# Sequence changes in a minibinder against a VOC family protein

The target, a VOC family protein from Pseudomonadota (possibly one domain of it): MLAYVTVGTNDLERARGFYRELFALIGVRETFERYDGRYVGFGTEEGVWRFGVAEPYEGGEAHPGSGIMAAIEASDPAQAKALYDKAIELGAICDGPPGPRLKGAVTCAYVRDLDGNKLNFFCHGSEG

The starting design, a minibinder of 79 residues: SSDRETVSLMNELLKVLRDPEVTQDEVEDIQAISVALNQRISLRTQKQFARSLAAQAKQEGNKNMAELLRILEEMIANQ

Folding the sequences together gives this model.
Amino acid sequence: MLAYVTVGTNDLERARGFYRELFALIGVRETFERYDGRYVGFGTEEGVWRFGVAEPYEGGEAHPGSGIMAAIEASDPAQAKALYDKAIELGAICDGPPGPRLKGAVTCAYVRDLDGNKLNFFCHGSEG
Amino acid sequence: SSDRETVSLMNELLKVLRDPEVTQDEVEDIQAISVALNQRISLRTQKQFARSLAAQAKQEGNKNMAELLRILEEMIANQ
């Protein structure tokens, strides 16, 4: 069993295209698929994933639920900004520009994806 | 980064949860970041951190630490 985070969408092909282009910046690709293509997993090794994109199977809307934020680690502040800029280019909405957060413990940048899911691109605040 | 460096950051985030002025947005940030960091460390280290967090949450009566523990314990149980 693998540890992963999943975000929801009502338009899987649109959402997977967004994440495919975004994650290409950090060498992450589609590595897993299930439920006749209604679940797509992203990672660095075939059959292993850490980020999933899925349509709801219970017949409800995909909601950007409270407490559902995916934190994506960047190697440094420049990469966190590059991810932020790419997400905005792909149609995401700014939810907090790149900058120090949590008393300087991390650099964070926040967007809402095309389905309103909150993403945080973060890195250690003390990289040397 | 090493498991030690990752756990060091996770411990820094706990200091923010101790701040009586911590906001709900900060709590949610810490939850999401801690989930991402927990995925990068070994199962042994995940269990060690969870045990330490449990002791701190109980000793301090910190509800935000207790909620983070619940999230991380579910990750451990699902591996």

All structures and outcomes here were inferred by computation, not measured.

The site lay across several target strands and neighboring loops, and much of it was nonpolar. Binder helix 2 supplied most of the contacts: I33, A36 and L37 gathered around target F122, A32 rested on target M69, and E26 and I30 met target L102. From binder helix 1, L9 lay against target A105, V106 and H124, and V16 reached target L102.

Polar contacts accompanied this packing. Binder D19 and R40 formed salt bridges with target K103 and E73, respectively. Binder D29 hydrogen-bonded to target Y110, and the backbone of binder Q39 to target R50.

## 1. L13R

The first change was L13R in binder helix 1, where the leucine only grazed target L102 and A105. With it, predicted association deteriorated sharply, and the starting design remained the current lead.

The variant could not be placed on the target with confidence. Arginine probably brought a charge into nonpolar surroundings, where it would shed water without finding a partner. The leucine may also have supported the binder's own fold.

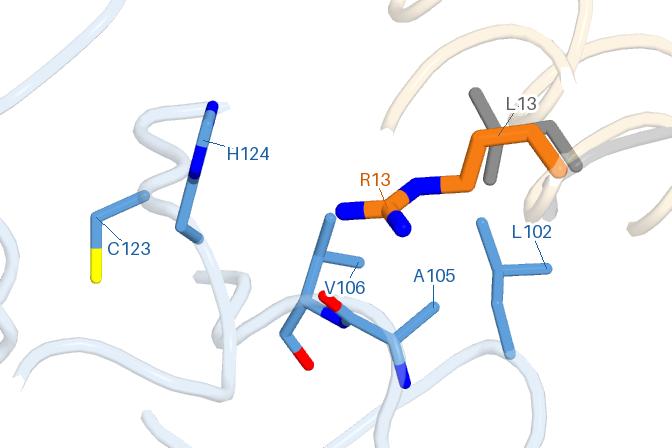
Binder L13R laid onto the earlier pose, with the old side chain in gray, the new one in orange, and target residues including L102, A105 and V106 in blue. Dashes in these pictures mark polar contacts in a single prediction; some don't hold up in repeat predictions, and the text doesn't count them.

## 2. L9F

This variant carried L9F in helix 1, replacing the leucine that lay against target A105, V106 and H124. The predicted effect on binding was favorable, and the variant became the current lead.

F9 kept target V106 and H124, gave up A105 and reached F122. Elsewhere, binder E12 settled against target A105, binder I33 met target V106, and binder Q39 gained a hydrogen bond to the backbone of target R50. The larger, flat ring probably filled the space beside target F122 more completely than leucine had.

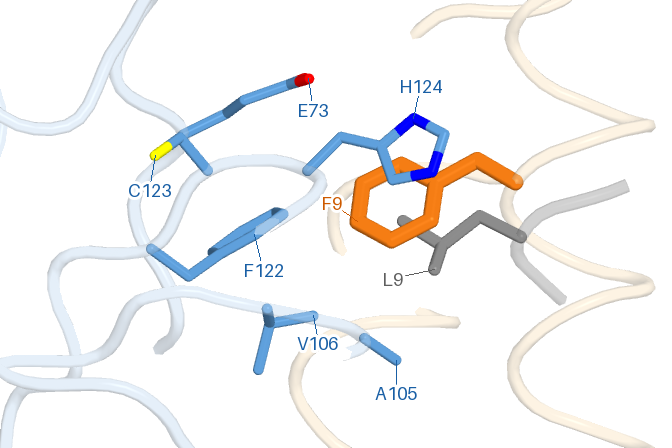
Binder L9F with target A105, V106, F122 and H124.

## 3. F9Y, L13V, E28D, D29S

In helix 1, F9Y added a hydroxyl to the ring beside target V106, F122 and H124, and L13V shortened a leucine near target L102, A105 and V106. In helix 2, E28D altered a residue that brushed target M69, while D29S replaced one that contacted target M69 and L102 and hydrogen-bonded to Y110.

Together these changes severely undermined the modelled interaction, and none was kept. No reliable pose emerged. Burial of the tyrosine hydroxyl or loss of the aspartate's hydrogen bond could have contributed, but the effects were not separable.

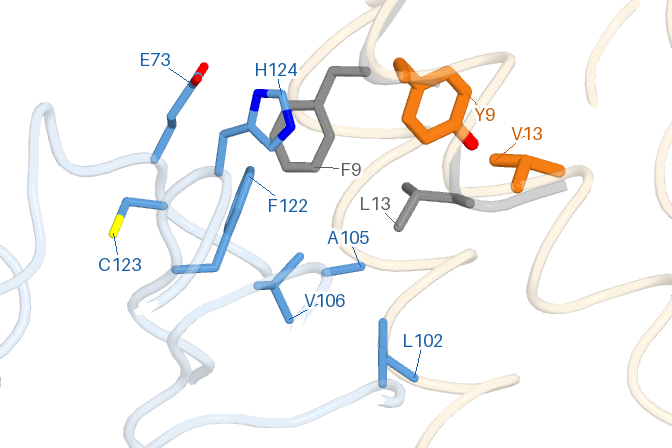
Binder F9Y and L13V overlaid on the earlier pose, near target L102, V106, F122 and H124.

## 4. F9W, K15E, A55K, I71R

F9W enlarged the ring facing target V106, F122 and H124. K15E, A55K and I71R altered charges in helices 1, 3 and 4, at positions without steady target contact. With this set, predicted association fell steeply, and the current lead stood.

The binder's placement was uncertain. Tryptophan may have crowded the interface, and the new charges may have disturbed packing among the binder's helices.

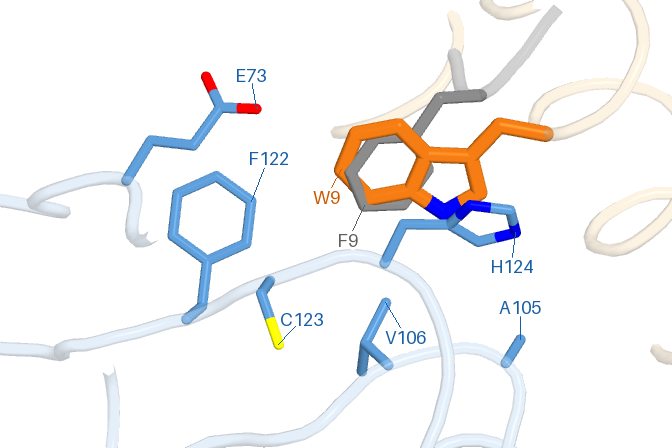
Binder F9W beside target V106, F122 and H124.

## 5. A32G

A32G removed the methyl group that binder helix 2 rested on target M69. Its computed effect on binding was unfavorable, so the current lead kept alanine.

G32 made only glancing contact with target A71, and binder Q39 lost its hydrogen bond to the backbone of target R50. In this sequence, reduced packing and glycine's greater flexibility may have loosened the seating of the helix.

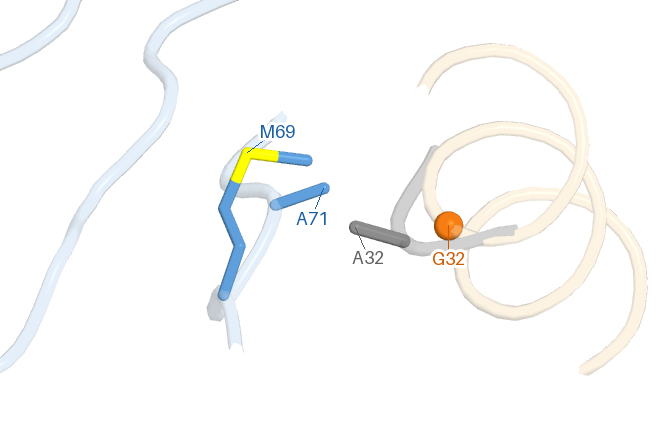
Binder A32G with target M69 and A71.

## 6. E26V, D29W, N78I

Two changes removed acids from helix 2: E26V, where glutamate touched target L102 and formed a salt bridge with K103, and D29W, where aspartate hydrogen-bonded to target Y110. N78I in helix 4 replaced a residue that skimmed target M1. The predicted interaction was badly undermined, and the variant was dropped.

No dependable pose was found. Giving up both polar links while fitting a bulky indole into an aspartate's space was a plausible cause.

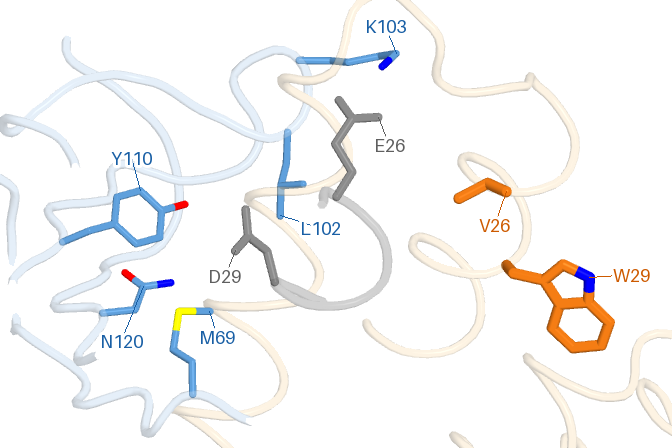
Binder D29W and E26V laid onto the earlier pose, with target M69, L102, K103 and Y110.

## 7. F9L, E28G, I33N

F9L restored the original leucine in place of the ring on target V106, F122 and H124. In helix 2, E28G removed a side chain close to target M69, and I33N replaced an isoleucine seated on target V106 and F122. With these changes, modelled association deteriorated greatly, leaving the current lead in place.

The complex had no trustworthy arrangement. Leucine at position 9 had supported a pose in the starting design, so the reversion alone seemed an insufficient explanation. A polar amide on the nonpolar patch, or glycine within the helix, probably added to the loss.

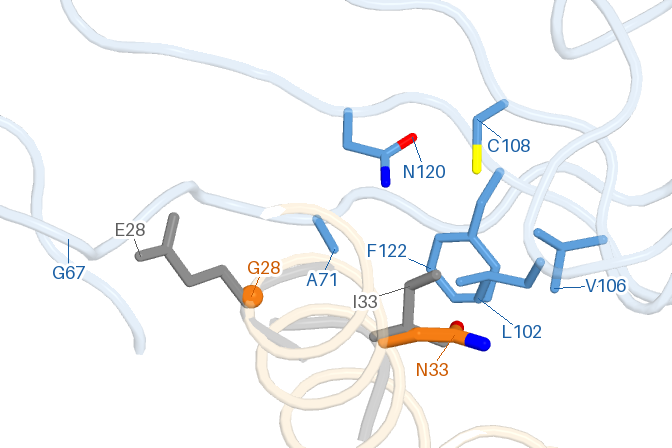
Binder I33N and E28G superposed on the earlier pose, with target G67, V106, C108 and F122.

## 8. L13K, E26D, N78L, Q79I

L13K put a charge near target L102, A105 and V106, and E26D shortened the acid paired with target K103. At the binder's C-terminus, N78L and Q79I replaced residues that grazed target M1 and leaned on target A3, respectively. The expected effect on binding was strongly unfavorable, and nothing was carried forward.

New contacts could not be assigned reliably. The result echoed L13R and suggested that position 13 tolerated positive charge poorly, although lysine was not tested alone.

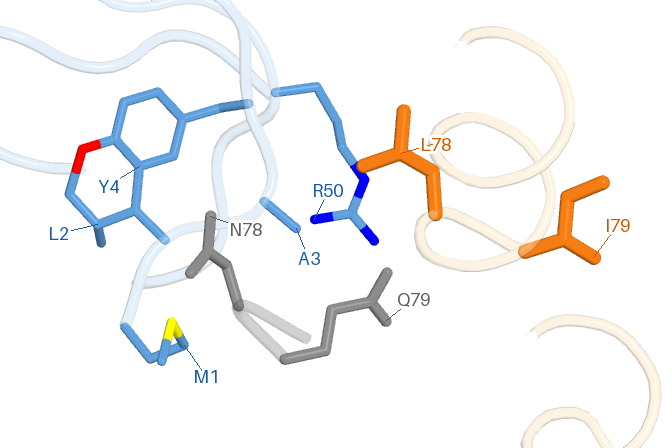
Binder Q79I and N78L overlaid on the earlier pose, near target M1, L2, A3 and Y4.

## 9. L13R, A32P, V35Y, L37M

L13R returned alongside three changes in helix 2: A32P at the contact with target M69, V35Y at a slight contact with target V5, and L37M against target F122. The computed interaction was greatly weakened, and the current lead was retained.

No pose was convincing. L13R had already been damaging alone in the starting design. Proline, which lacks the backbone NH needed for helical hydrogen bonding, may also have distorted helix 2.

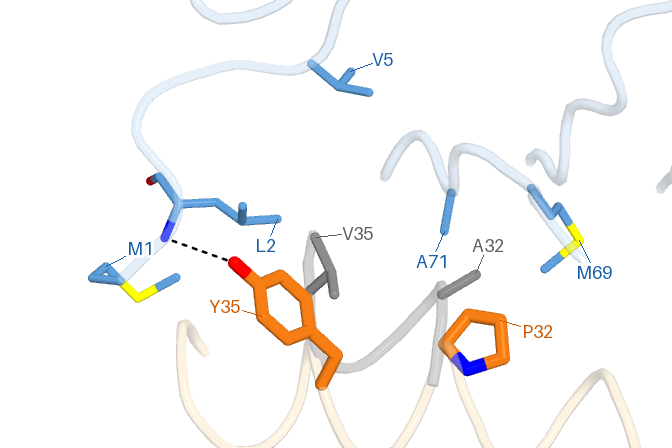
Binder V35Y and A32P with target L2, V5, M69 and A71.

## 10. E5Q, F9W, Q31E, K63P

F9W again replaced the phenylalanine on target V106, F122 and H124. It came with E5Q, Q31E and K63P, in helices 1, 2 and 4, where the old residues had no consistent target contact. Predicted association dropped sharply, and the variant was set aside.

Its position on the target was unresolved. Besides the bulk of tryptophan, proline in helix 4 could have harmed the fold without touching the target.

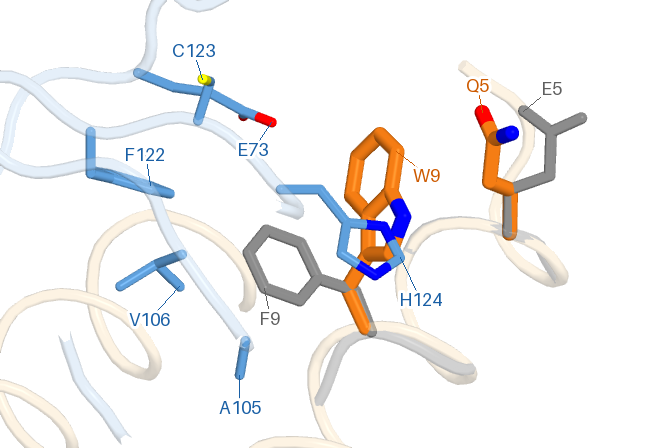
Binder F9W and E5Q laid onto the earlier pose, with target E73, V106, F122 and H124.

## 11. F9W

Here F9W was the only change, at the same contact with target V106, F122 and H124. Its predicted effect on binding was unfavorable, and F9 stayed.

W9 retained those partners and added target C123, so touching more of the target did not ensure a better fit. Phenylalanine apparently matched this space better than either the smaller leucine or the larger tryptophan. The loss was milder than in variants 4 and 10, suggesting that their other changes had also done harm.

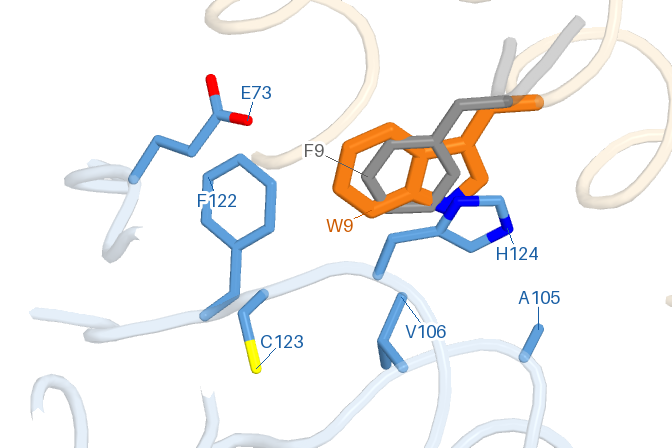
Binder F9W among target V106, F122, C123 and H124.

## 12. A32G, Q39M, Q59K

A32G again removed the methyl on target M69. Q39M, also in helix 2, replaced a glutamine that lay against target R50 and hydrogen-bonded to the target backbone at A3 and R50. Q59K in helix 3 altered a residue without steady target contact. The modelled interaction was strongly reinforced, and all three changes entered the current lead.

M39 packed against target Y4 and R50, with its own backbone hydrogen-bonded to R50. G32 lightly touched target I68, M69 and A71, while K59 made no lasting contact. Binder helix 4 gained packing, with I71 on target I68 and M75 on target Y4.

Methionine's flexible, nonpolar chain plausibly suited the tyrosine ring and the aliphatic part of arginine, though no variant isolated it. Since A32G alone had been unfavorable, its cost was either outweighed or altered by the accompanying changes.

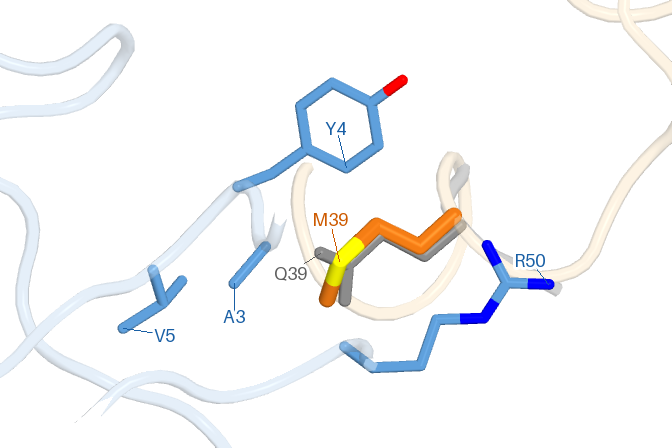
Binder Q39M with target A3, Y4, V5 and R50.

## 13. F9W, E12Q, V22I, Q79N

F9W, facing target V106, F122 and H124, was combined with E12Q, which neutralized a helix 1 residue touching target A105 and hydrogen-bonding to H124. V22I and Q79N changed loop residues, the former without steady contact and the latter just reaching target M1. With these, predicted association deteriorated markedly, and none was adopted.

No secure pose was obtained. Tryptophan's earlier penalty probably persisted, perhaps compounded by a weaker hydrogen bond to target H124.

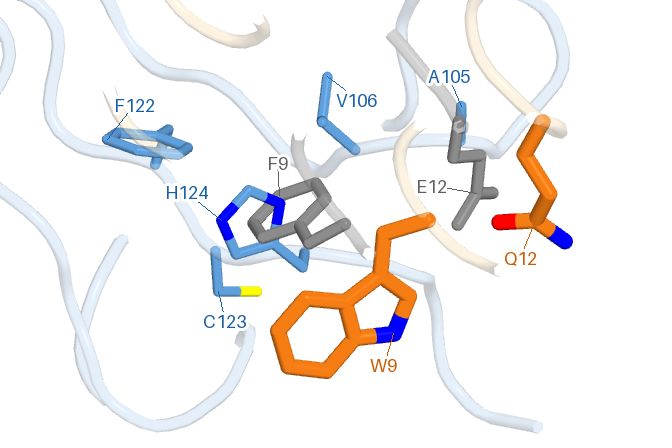
Binder F9W and E12Q near target A105, V106, F122 and H124.

## 14. F9L, I33P, E74R

F9L and I33P replaced two residues that shared target V106 and F122, while E74R reversed the charge of a helix 4 residue lying on target P64. The computed effect on binding was highly unfavorable, and the current lead was unchanged.

The variant had no well-defined placement. Proline probably disrupted the middle of the main contact helix, just as the neighboring aromatic packing was removed.

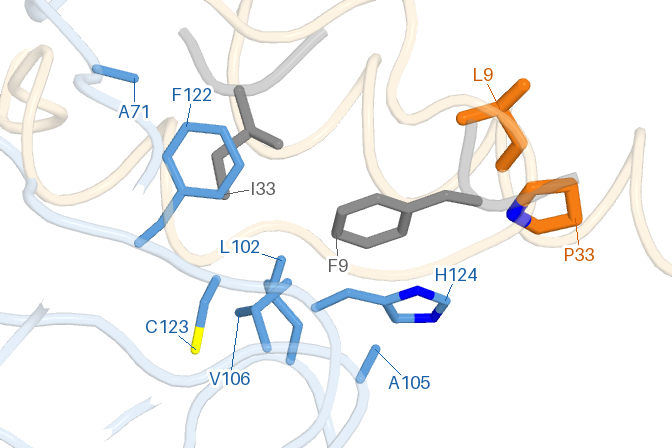
Binder I33P and F9L superposed on the earlier pose, with target L102, V106, F122 and H124.

## 15. V16F, E28D, E74Q, N78M

V16F enlarged a helix 1 residue touching target L102, and E28D shortened a helix 2 residue that brushed target M69. In helix 4, E74Q neutralized the residue on target P64, and N78M replaced one that by now had no steady contact. The predicted interaction was reinforced, and the variant became the current lead with all four changes.

F16 spread across target L102, K103 and A105, while D28 had no stable partner. Q74 hydrogen-bonded to target Y4 and packed against it, joined by binder M78 and I71. In exchange, binder D19 lost its salt bridge to target K103, and binder E12 and D29 lost their packing on target A105 and L102, respectively.

Broader coverage of the target's L102 loop and Y4 may have outweighed these losses, but no single change could be credited.

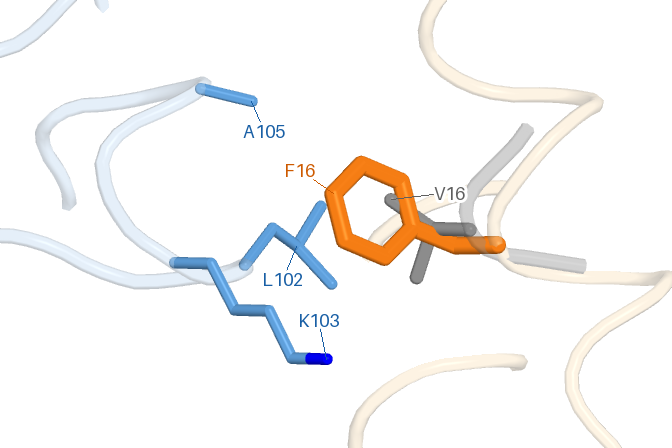
Binder V16F with target L102, K103 and A105.

## 16. I30F

I30F put an aromatic ring in helix 2, where isoleucine rested on target L102. With it, modelled association deteriorated severely, and I30 was retained.

No credible pose remained. The rigid ring probably lacked room, particularly with binder F16 already against the same target leucine.

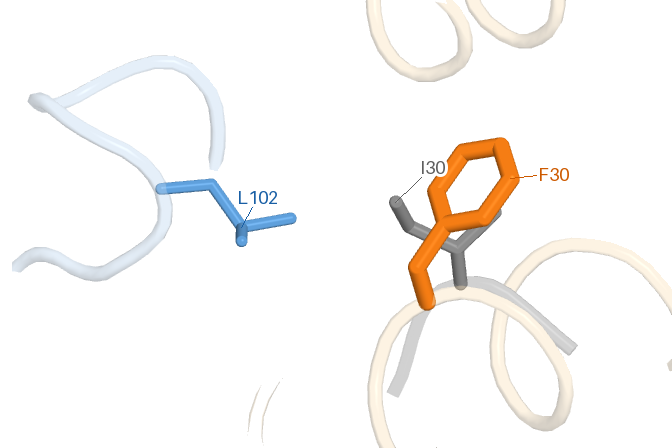
Binder I30F laid onto the earlier pose beside target L102.

## The resulting design

The best design was variant 15, carrying L9F, V16F, E28D, A32G, Q39M, Q59K, E74Q and N78M. Its predicted binding was far better than that of the starting design, and its interface was modelled with confidence.

Its sequence: SSDRETVSFMNELLKFLRDPEVTQDEVDDIQGISVALNMRISLRTQKQFARSLAAQAKKEGNKNMAELLRILEQMIAMQ

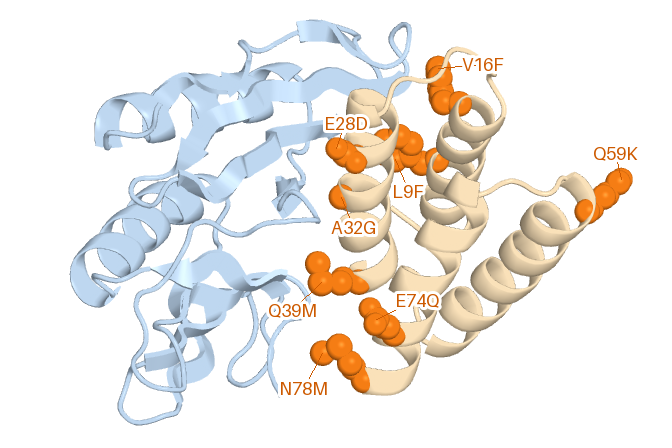
The whole final complex, with the target in pale blue, the binder in pale orange, and side chains that differ from the start as orange spheres.

## What this target wants from a binder

The predictions favored a closely fitted nonpolar center, with binder F9, I33, A36 and L37 around target F122. Position 9 gave the clearest evidence, since phenylalanine outperformed both leucine and tryptophan in single changes. Around target L102, the favored design had an aromatic ring at binder position 16 but an aliphatic isoleucine at 30.

They also favored covering target Y4 with binder V35, I71, M75, M78 and a hydrogen-bonding Q74, while M39 lay on target R50. These contacts arose through grouped changes, so individual preferences were less certain. The polar links that remained joined binder E12 to target H124, binder D29 to target Y110, binder R40 to target E73, and the backbone of binder M39 to target R50.

The predictions argued against arginine at binder position 13, tryptophan at 9 and phenylalanine at 30, and glycine at 32 was unfavorable on its own. On the weaker evidence of combined changes, they also disfavored lysine at 13, a polar residue at 33, removal of the acids at 26 and 29, and proline within the helices.